# Design notes: a two-helix minibinder on a helix-turn-helix protein

The target's only tryptophan sits near the end of its chain, on a tail rich in positive charge. Beside that tail, helices offer a broad greasy surface. A binder here has to satisfy both regions. The target is a DNA-binding helix-turn-helix protein from Anaerofustis stercorihominis, a member of a family that commonly regulates genes.

Target sequence: MDINLKNIGNRLKEIRKRERYTQENVAEFADISTSHYSHIENGTTKPSLNTLIRIVNVLNVSMDEVLDIELNKKSLYITLEEIDKIFRNCNMKQRNLLINNMIYLQNNKFPECIIEEIQNSRKPKWHNR

The binder is a 63-residue minibinder: two helices joined by a loop.

Starting design: SMAEVQMKFNLIMLKIMLFIEGAEEGAENGEEAYTEEETKEFVSEVMAELNKVFKEYDEEEAQ

The two are predicted to dock like this:
Amino acid sequence: MDINLKNIGNRLKEIRKRERYTQENVAEFADISTSHYSHIENGTTKPSLNTLIRIVNVLNVSMDEVLDIELNKKSLYITLEEIDKIFRNCNMKQRNLLINNMIYLQNNKFPECIIEEIQNSRKPKWHNR
Amino acid sequence: SMAEVQMKFNLIMLKIMLFIEGAEEGAENGEEAYTEEETKEFVSEVMAELNKVFKEYDEEEAQ
């Protein structure tokens, strides 16, 4: 996905004005400087993921509304957000264990019979007609 | 054994990767592969499985 800082900034500005917040209000509640927020809104500064999450939470909107993601990509984004909760719920030791297994899977193949079994058990029910 | 624990981690991670691949295929086809409820149920089941395996890991590590 090609992310345009100007488009993100314009979306944030539209949402902020719709909710009748000032830039100072959003910056205060998101715990960033008003100058920093203003630069993000103008598209001159790239927000970190953490900063962007804090801003969208203040504005009470979803990330996809700010990123201008098409509807079908919106469903994928929601899926990735939910999956991310698994990792965020882990402590550092647990996260390292999971990351090491991800690296293993990228470098190794599972037997095809196991992959097929998992895939068959996971078919969306509405696709099984 | 620690080998059994590692295999359980690998299988859980494979389930996650295949679930994401299904969602990606749905997006490419213009279809919703899984509802939000189905996704939350999957995440809940995976978290429960992971918690059991983390406990087994800690027990094996203590030996």

Structures and outcomes alike are computed here; nothing has been measured.

In the starting model, helix 1 of the binder lies along target residues such as Leu97, Phe110 and Ile118. The loop meets the tail around Arg122, Pro124 and Trp126. Helix 2 covers Ile83 and Ile86, and near its end Asp58 and Glu61 form salt bridges with target Lys93. This is the first working design. Each new design is compared with the working design of the moment, and replaces it only if predicted to be better.

## 1. Y34W

With Y34W, the binder is predicted to hold the target just as firmly. Position 34 is in the binder's loop. Tyr34 packs on target Pro124, and its side chain hydrogen-bonds to the backbone of Arg122. Trp34 has no such hydrogen bond but packs on Arg122, Lys123 and Pro124. Probably the wider aromatic surface makes up for the lost bond. The substitution is not carried forward, so Tyr34 stays.

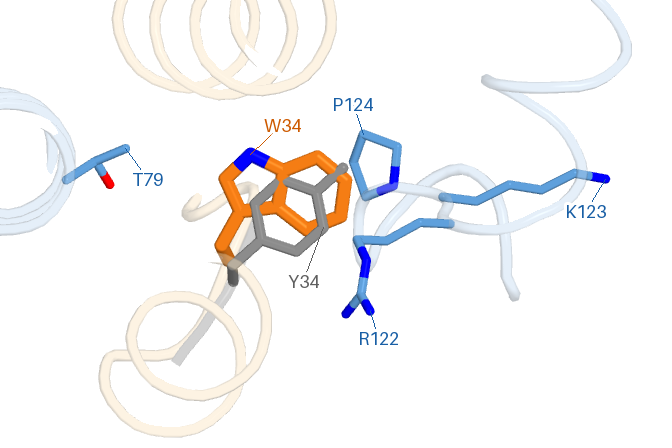
Y34W in close-up, with the old side chain gray, the new one orange, and target residues Thr79, Arg122, Lys123 and Pro124 blue. These views use one predicted model apiece and draw its polar contacts as dashes; only those that persist from model to model count as bonds in the text.

## 2. F9A + L18W + E32S

F9A + L18W + E32S within the binding region of the binder is predicted to disfavor binding strongly. In the working design, Phe9 on helix 1 packs on target Leu97 and Asn101, while Leu18 on the same helix covers Ile115, Ile118 and Gln119. Loop residue Glu32 has only a marginal contact with Ser75. The new complex is not modelled dependably, so its contacts cannot be read. Losing the large Phe9 side chain may well hurt, but the three substitutions cannot be separated. The working design is unchanged.

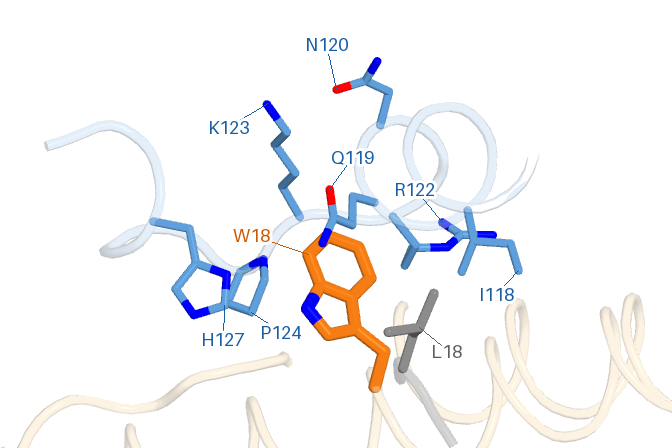
L18W in close-up, with target residues including Ile118, Gln119, Arg122 and Pro124.

## 3. Y34R

The Y34R variant's affinity probably sinks below that of the working design. Tyr34 again starts from its packing on target Pro124 and its hydrogen bond to the Arg122 backbone. No trustworthy placement emerges for Arg34. A likely reason is charge: arginine brings a positive group to a stretch of target that already holds Arg122 and Lys123. Tyr34 stays.

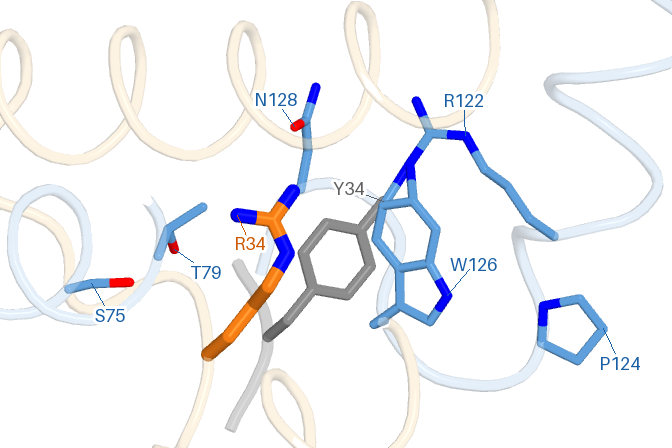
Y34R in close-up, with target residues including Arg122, Pro124 and Trp126.

## 4. Y34K

Y34K: a worse binder, by prediction. The starting contacts are the same, with Tyr34 on target Pro124 and bonded to the backbone of Arg122. Lys34 cannot be placed with confidence either. Like arginine, lysine is positive and lacks an aromatic ring, so the same inference applies: this part of the tail seems to suit an uncharged aromatic better. Tyr34 stays in the working design.

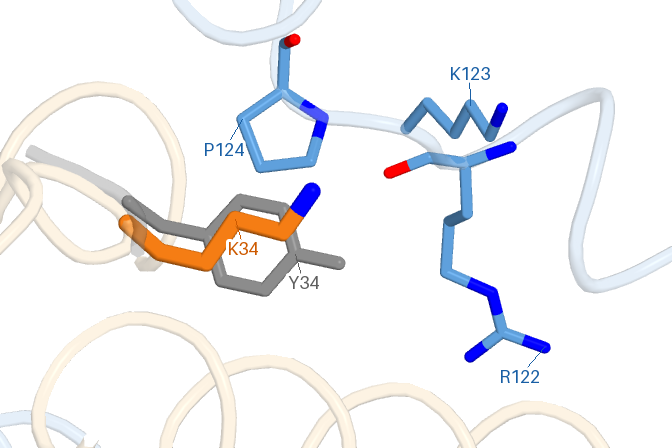
Y34K in close-up, the variant laid onto the earlier design's pose, with target residues Arg122, Lys123 and Pro124.

## 5. T39V

What T39V does, basically, is leave predicted binding as it was. Thr39 is on helix 2 and packs on target Thr79 and Glu82. Val39 packs on the same two residues. The side chains are close in size, which probably explains the level result. Elsewhere, the backbones of binder residues Asn29 and Gly30 gain hydrogen bonds to target Asn4 and Asn7, with no predicted improvement overall. Thr39 stays.

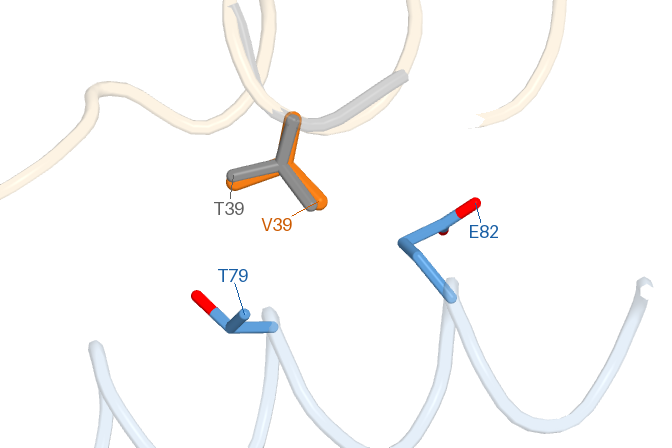
T39V in close-up, the old binder laid onto the new pose, with target residues Thr79 and Glu82.

## 6. K15M + F54E

If I had to sum up K15M + F54E in a word, it'd be worse, as far as the prediction goes. Lys15 on helix 1 packs on target Ile118. Phe54, on helix 2, fills a patch made by Cys90, Gln94, Leu97 and Leu98. Neither Met15 nor Glu54 gets a reliable position. Putting a charged glutamate against the two leucines is a plausible cause, though K15M changes at the same time and its share is unknown. Neither substitution is kept.

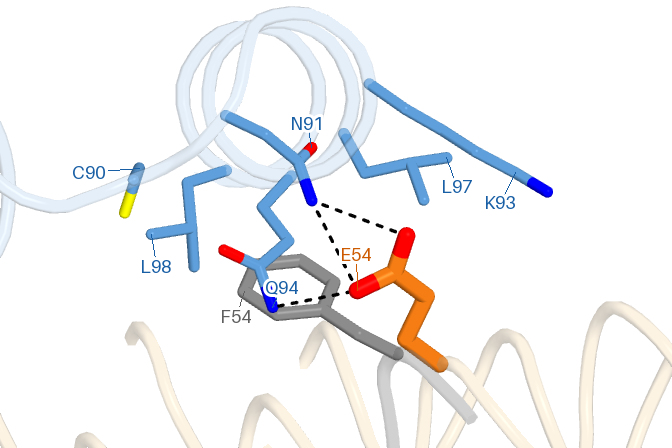
F54E in close-up, with target residues including Cys90, Gln94, Leu97 and Leu98.

## 7. L18A + A33G + V43I

With L18A + A33G + V43I, the binder is predicted to hold the target far less firmly. Leu18 packs on target Ile115, Ile118 and Gln119. Ala33, in the loop, only grazes Pro124, Trp126 and His127. Val43 on helix 2 packs on Glu82, Ile83 and Ile86. The new model is too uncertain to show what replaces these contacts. Alanine is much smaller than leucine, so lost packing at position 18 may contribute, but nothing isolates it. The working design stands.

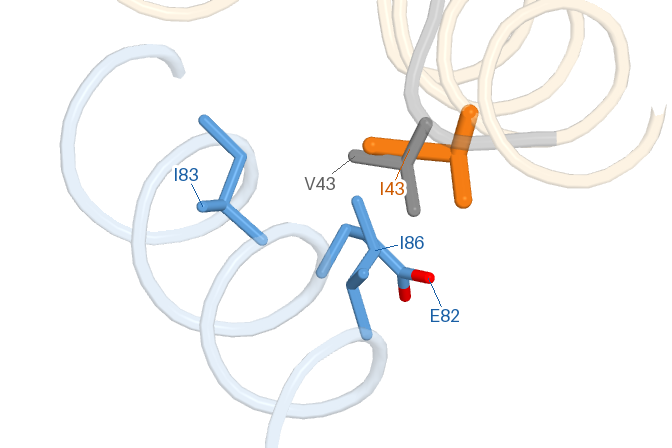
V43I in close-up, with target residues Glu82, Ile83 and Ile86.

## 8. N10R + E32I

N10R + E32I within the binding region of the binder is predicted to favor binding. Asn10 on helix 1 packs on target Tyr104 and Phe110; Arg10 keeps both, adds packing on Asn101 and hydrogen-bonds to it. In the loop, Glu32 has little to hold, whereas Ile32 packs on His127 and shares a backbone-to-backbone hydrogen bond with it. Binder residues Met7, Phe9 and Ile16 also gain packing, on Phe110, Leu98 and Ile86. The added contacts at both sites plausibly help, in shares that can't be told apart. Both substitutions enter the working design.

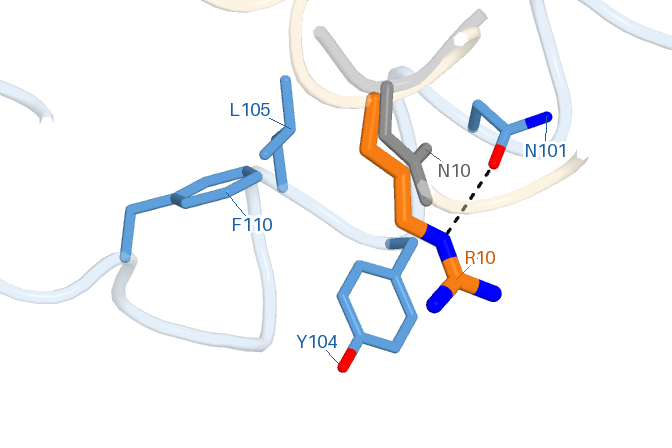
N10R in close-up, with target residues Asn101, Tyr104, Leu105 and Phe110.

## 9. M7F + L18F + Y34W

The M7F + L18F + Y34W variant's affinity probably rises above that of the working design. On helix 1, Met7 packs on target Phe110, and Phe7 adds Ile114. Phe18 covers the same Ile115, Ile118 and Gln119 as Leu18 did. In the loop, Trp34 again trades the hydrogen bond to Arg122 for packing on Arg122, Lys123 and Pro124. Y34W alone was predicted neutral in the starting design, so the gain may owe more to the other two, or to the combination. Larger aromatic surface on a greasy patch is the likely theme. All three are carried forward.

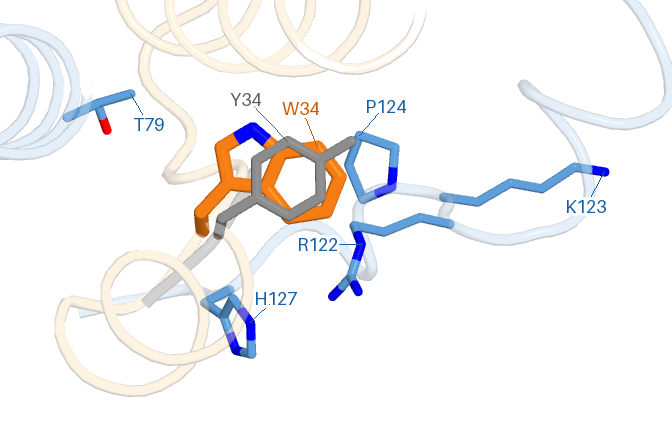
Y34W in close-up, with target residues including Arg122, Lys123, Pro124 and His127.

## 10. M13Y + I32D + F42L

M13Y + I32D + F42L: a far worse binder, by prediction. Met13 on helix 1 packs on target Phe87, Leu98 and Met102; Tyr13 reaches only Met102 and Leu105. Asp32 hydrogen-bonds to Ser75 but gives up both the packing and the backbone bond that Ile32 has with His127. On helix 2, Leu42 keeps Arg122 and loses Ile83. Each site gives up greasy contact, which probably adds up, though no single change can be blamed. The working design keeps Met13, Ile32 and Phe42.

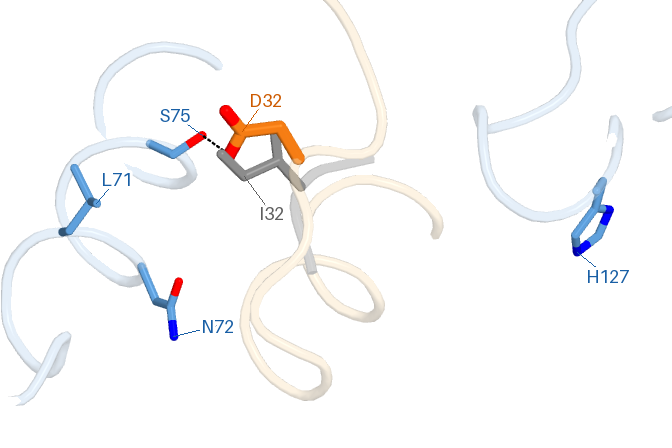
I32D in close-up, with target residues Leu71, Asn72, Ser75 and His127.

## 11. L14Y + V43Y

What L14Y + V43Y does, basically, is reduce predicted binding by a wide margin. Leu14 on helix 1 packs on target Leu105, Phe110 and Ile118; Tyr14 exchanges Leu105 for Ile115. On helix 2, Tyr43 loses Ile83, adds Lys85 and hydrogen-bonds to Asn89. The contact tally hardly explains so large a drop. Perhaps the bulkier side chains disturb their surroundings, since Met13 also loses Phe87 and Arg10 loses Leu105. Neither substitution is kept.

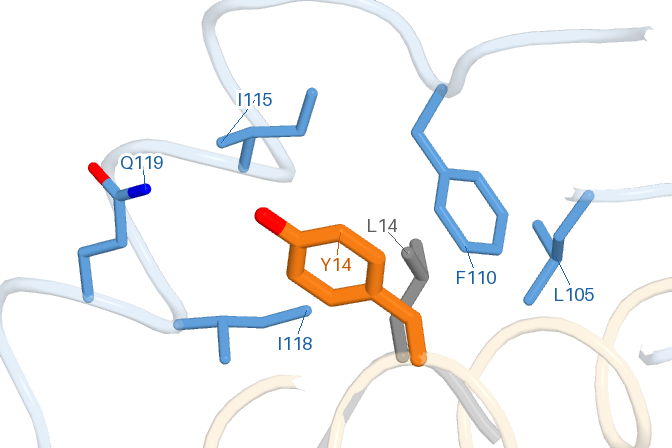
L14Y in close-up, with target residues including Leu105, Phe110, Ile115 and Ile118.

## 12. F7E + G30P + I32K

If I had to sum up F7E + G30P + I32K in a word, it'd be worse, and by a large predicted margin. Phe7 packs on target Phe110 and Ile114, while Glu7 holds neither. Loop residue Gly30 only skims Asn72, and Pro30 makes no lasting contact. Lys32 loses everything Ile32 had with Ser75 and His127. Charge in place of greasy side chains at 7 and 32 is the likeliest trouble, but the three changes arrive together. The working design is unchanged.

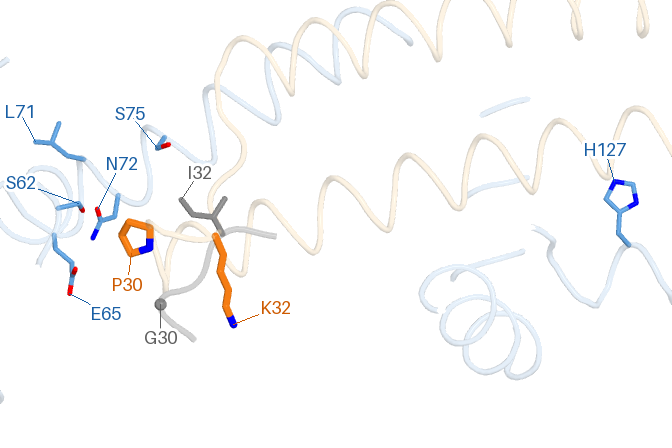
I32K and G30P in close-up, with target residues including Asn72, Ser75 and His127.

## 13. V43F + V46K

With V43F + V46K, the binder is predicted to hold the target less firmly. Both positions are on helix 2. Phe43 keeps Val43's contacts with target Glu82, Ile83 and Ile86 and adds Thr79. Lys46 drops the packing that Val46 has on Ile86. A charged side chain suits that greasy spot poorly, which may outweigh the extra contact at 43, but the pair is not separated. Both valines stay.

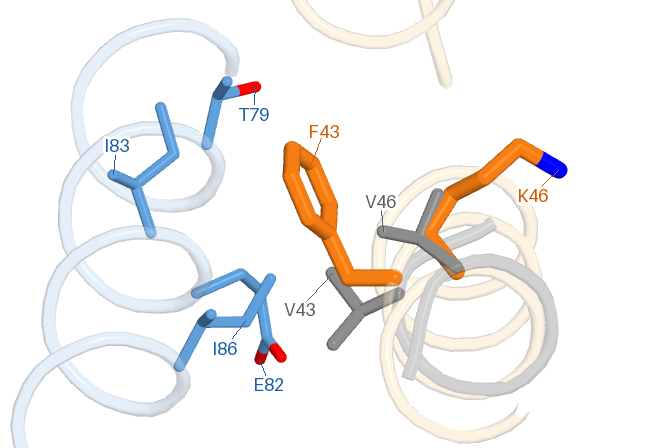
V43F and V46K in close-up, with target residues Thr79, Glu82, Ile83 and Ile86.

## 14. I32K + V46F

I32K + V46F within the binding region of the binder is predicted to disfavor binding strongly. Lys32 again loses the packing on target Ser75 and His127 and the backbone bond to His127. Phe46 does the opposite on helix 2, keeping Ile86 and adding Ile83 and Trp126. More contact at one site therefore does not rescue the design. Loss of the greasy Ile32 is a reasonable suspect, though Phe46 may also do harm. Ile32 and Val46 remain.

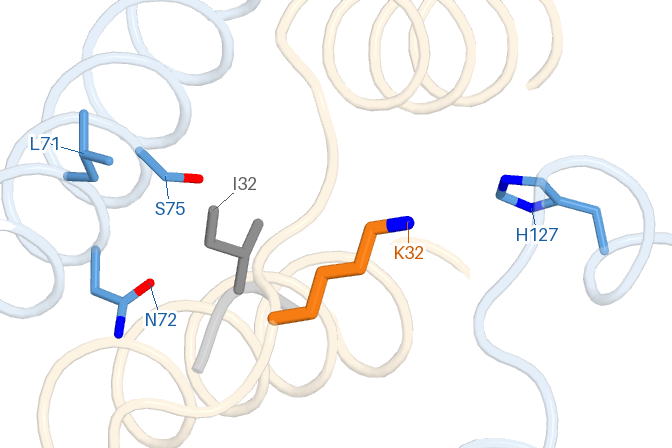
I32K in close-up, with target residues Leu71, Asn72, Ser75 and His127.

## 15. E31K

The E31K variant's affinity probably stays level with that of the working design. Glu31 is in the loop and packs on target Trp126; Lys31 does the same. The charge reverses, yet the contact survives, so packing may matter more than charge here. On helix 1, Lys15 loses its contact with Ile118, without a visible cost. Glu31 stays.

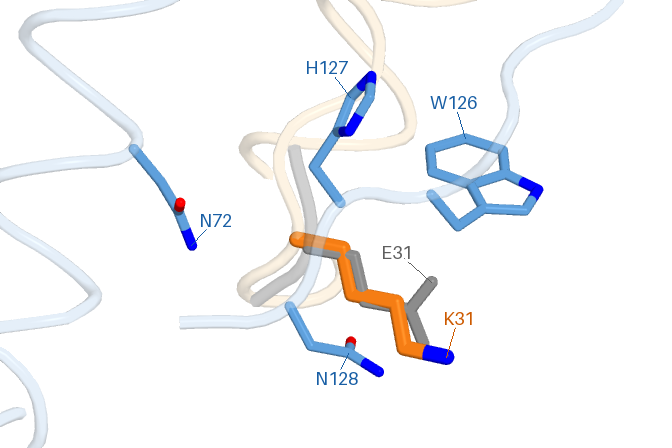
E31K in close-up, with target residues Asn72, Trp126, His127 and Asn128.

## 16. L11K

L11K: a better binder, by prediction. Leu11 on helix 1 packs on target Phe110 alone. Lys11 packs on Phe110, Ile114 and Ile118. Lysine's long, partly greasy chain can plausibly cover these residues while its charged end stays near water. This substitution is tested alone, so the predicted gain is its own. It joins the working design.

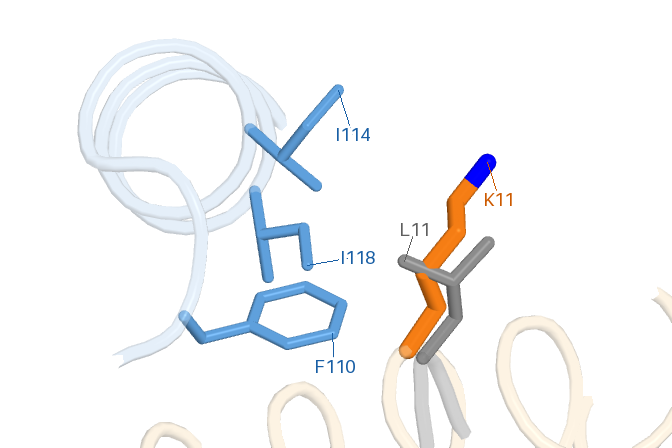
L11K in close-up, with target residues Phe110, Ile114 and Ile118.

## The best design

The last working design is the best overall, and is predicted to bind far better than the start. It carries M7F, N10R, L11K, L18F, E32I and Y34W.

Final design: SMAEVQFKFRKIMLKIMFFIEGAEEGAENGEIAWTEEETKEFVSEVMAELNKVFKEYDEEEAQ

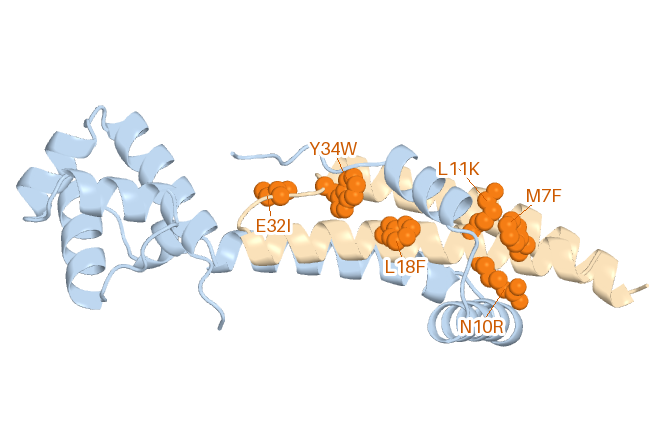
The whole final complex, target pale blue and binder pale orange, with the side chains that differ from the start shown as orange spheres.

## What this target wants from a binder

The predictions favor a helix 1 that covers target Phe110, Ile114, Ile115 and Ile118. Phenylalanine is the favored choice at positions 7 and 18, though the two were adopted together. Lysine at 11 has the clearest support. Arginine at 10 looks useful for reaching Asn101, but it came in with Ile32. Keep Met13 and Leu14: tyrosine at either appeared only in much weaker combinations.

In the loop, the predictions favor an uncharged aromatic at 34, where arginine and lysine each fail alone and tyrosine and tryptophan are interchangeable in the starting design. Position 32 seems to want a greasy side chain against His127, since aspartate and lysine appear only in poor combinations. Position 31 tolerates either charge.

On helix 2, small valines at 43 and 46 remain the safest choice beside Ile83 and Ile86; every replacement sits in a weaker design, always with another change. Phe54 is best left greasy, with the same caution. Thr39 can become valine at no predicted cost. The salt bridges from Asp58 and Glu61 to Lys93 persist throughout but were never tested, so their worth is an expectation from charge alone.

Above all, avoid putting charge where a greasy side chain is buried, and do not count contacts as proof: some designs gain them and are still predicted to bind worse.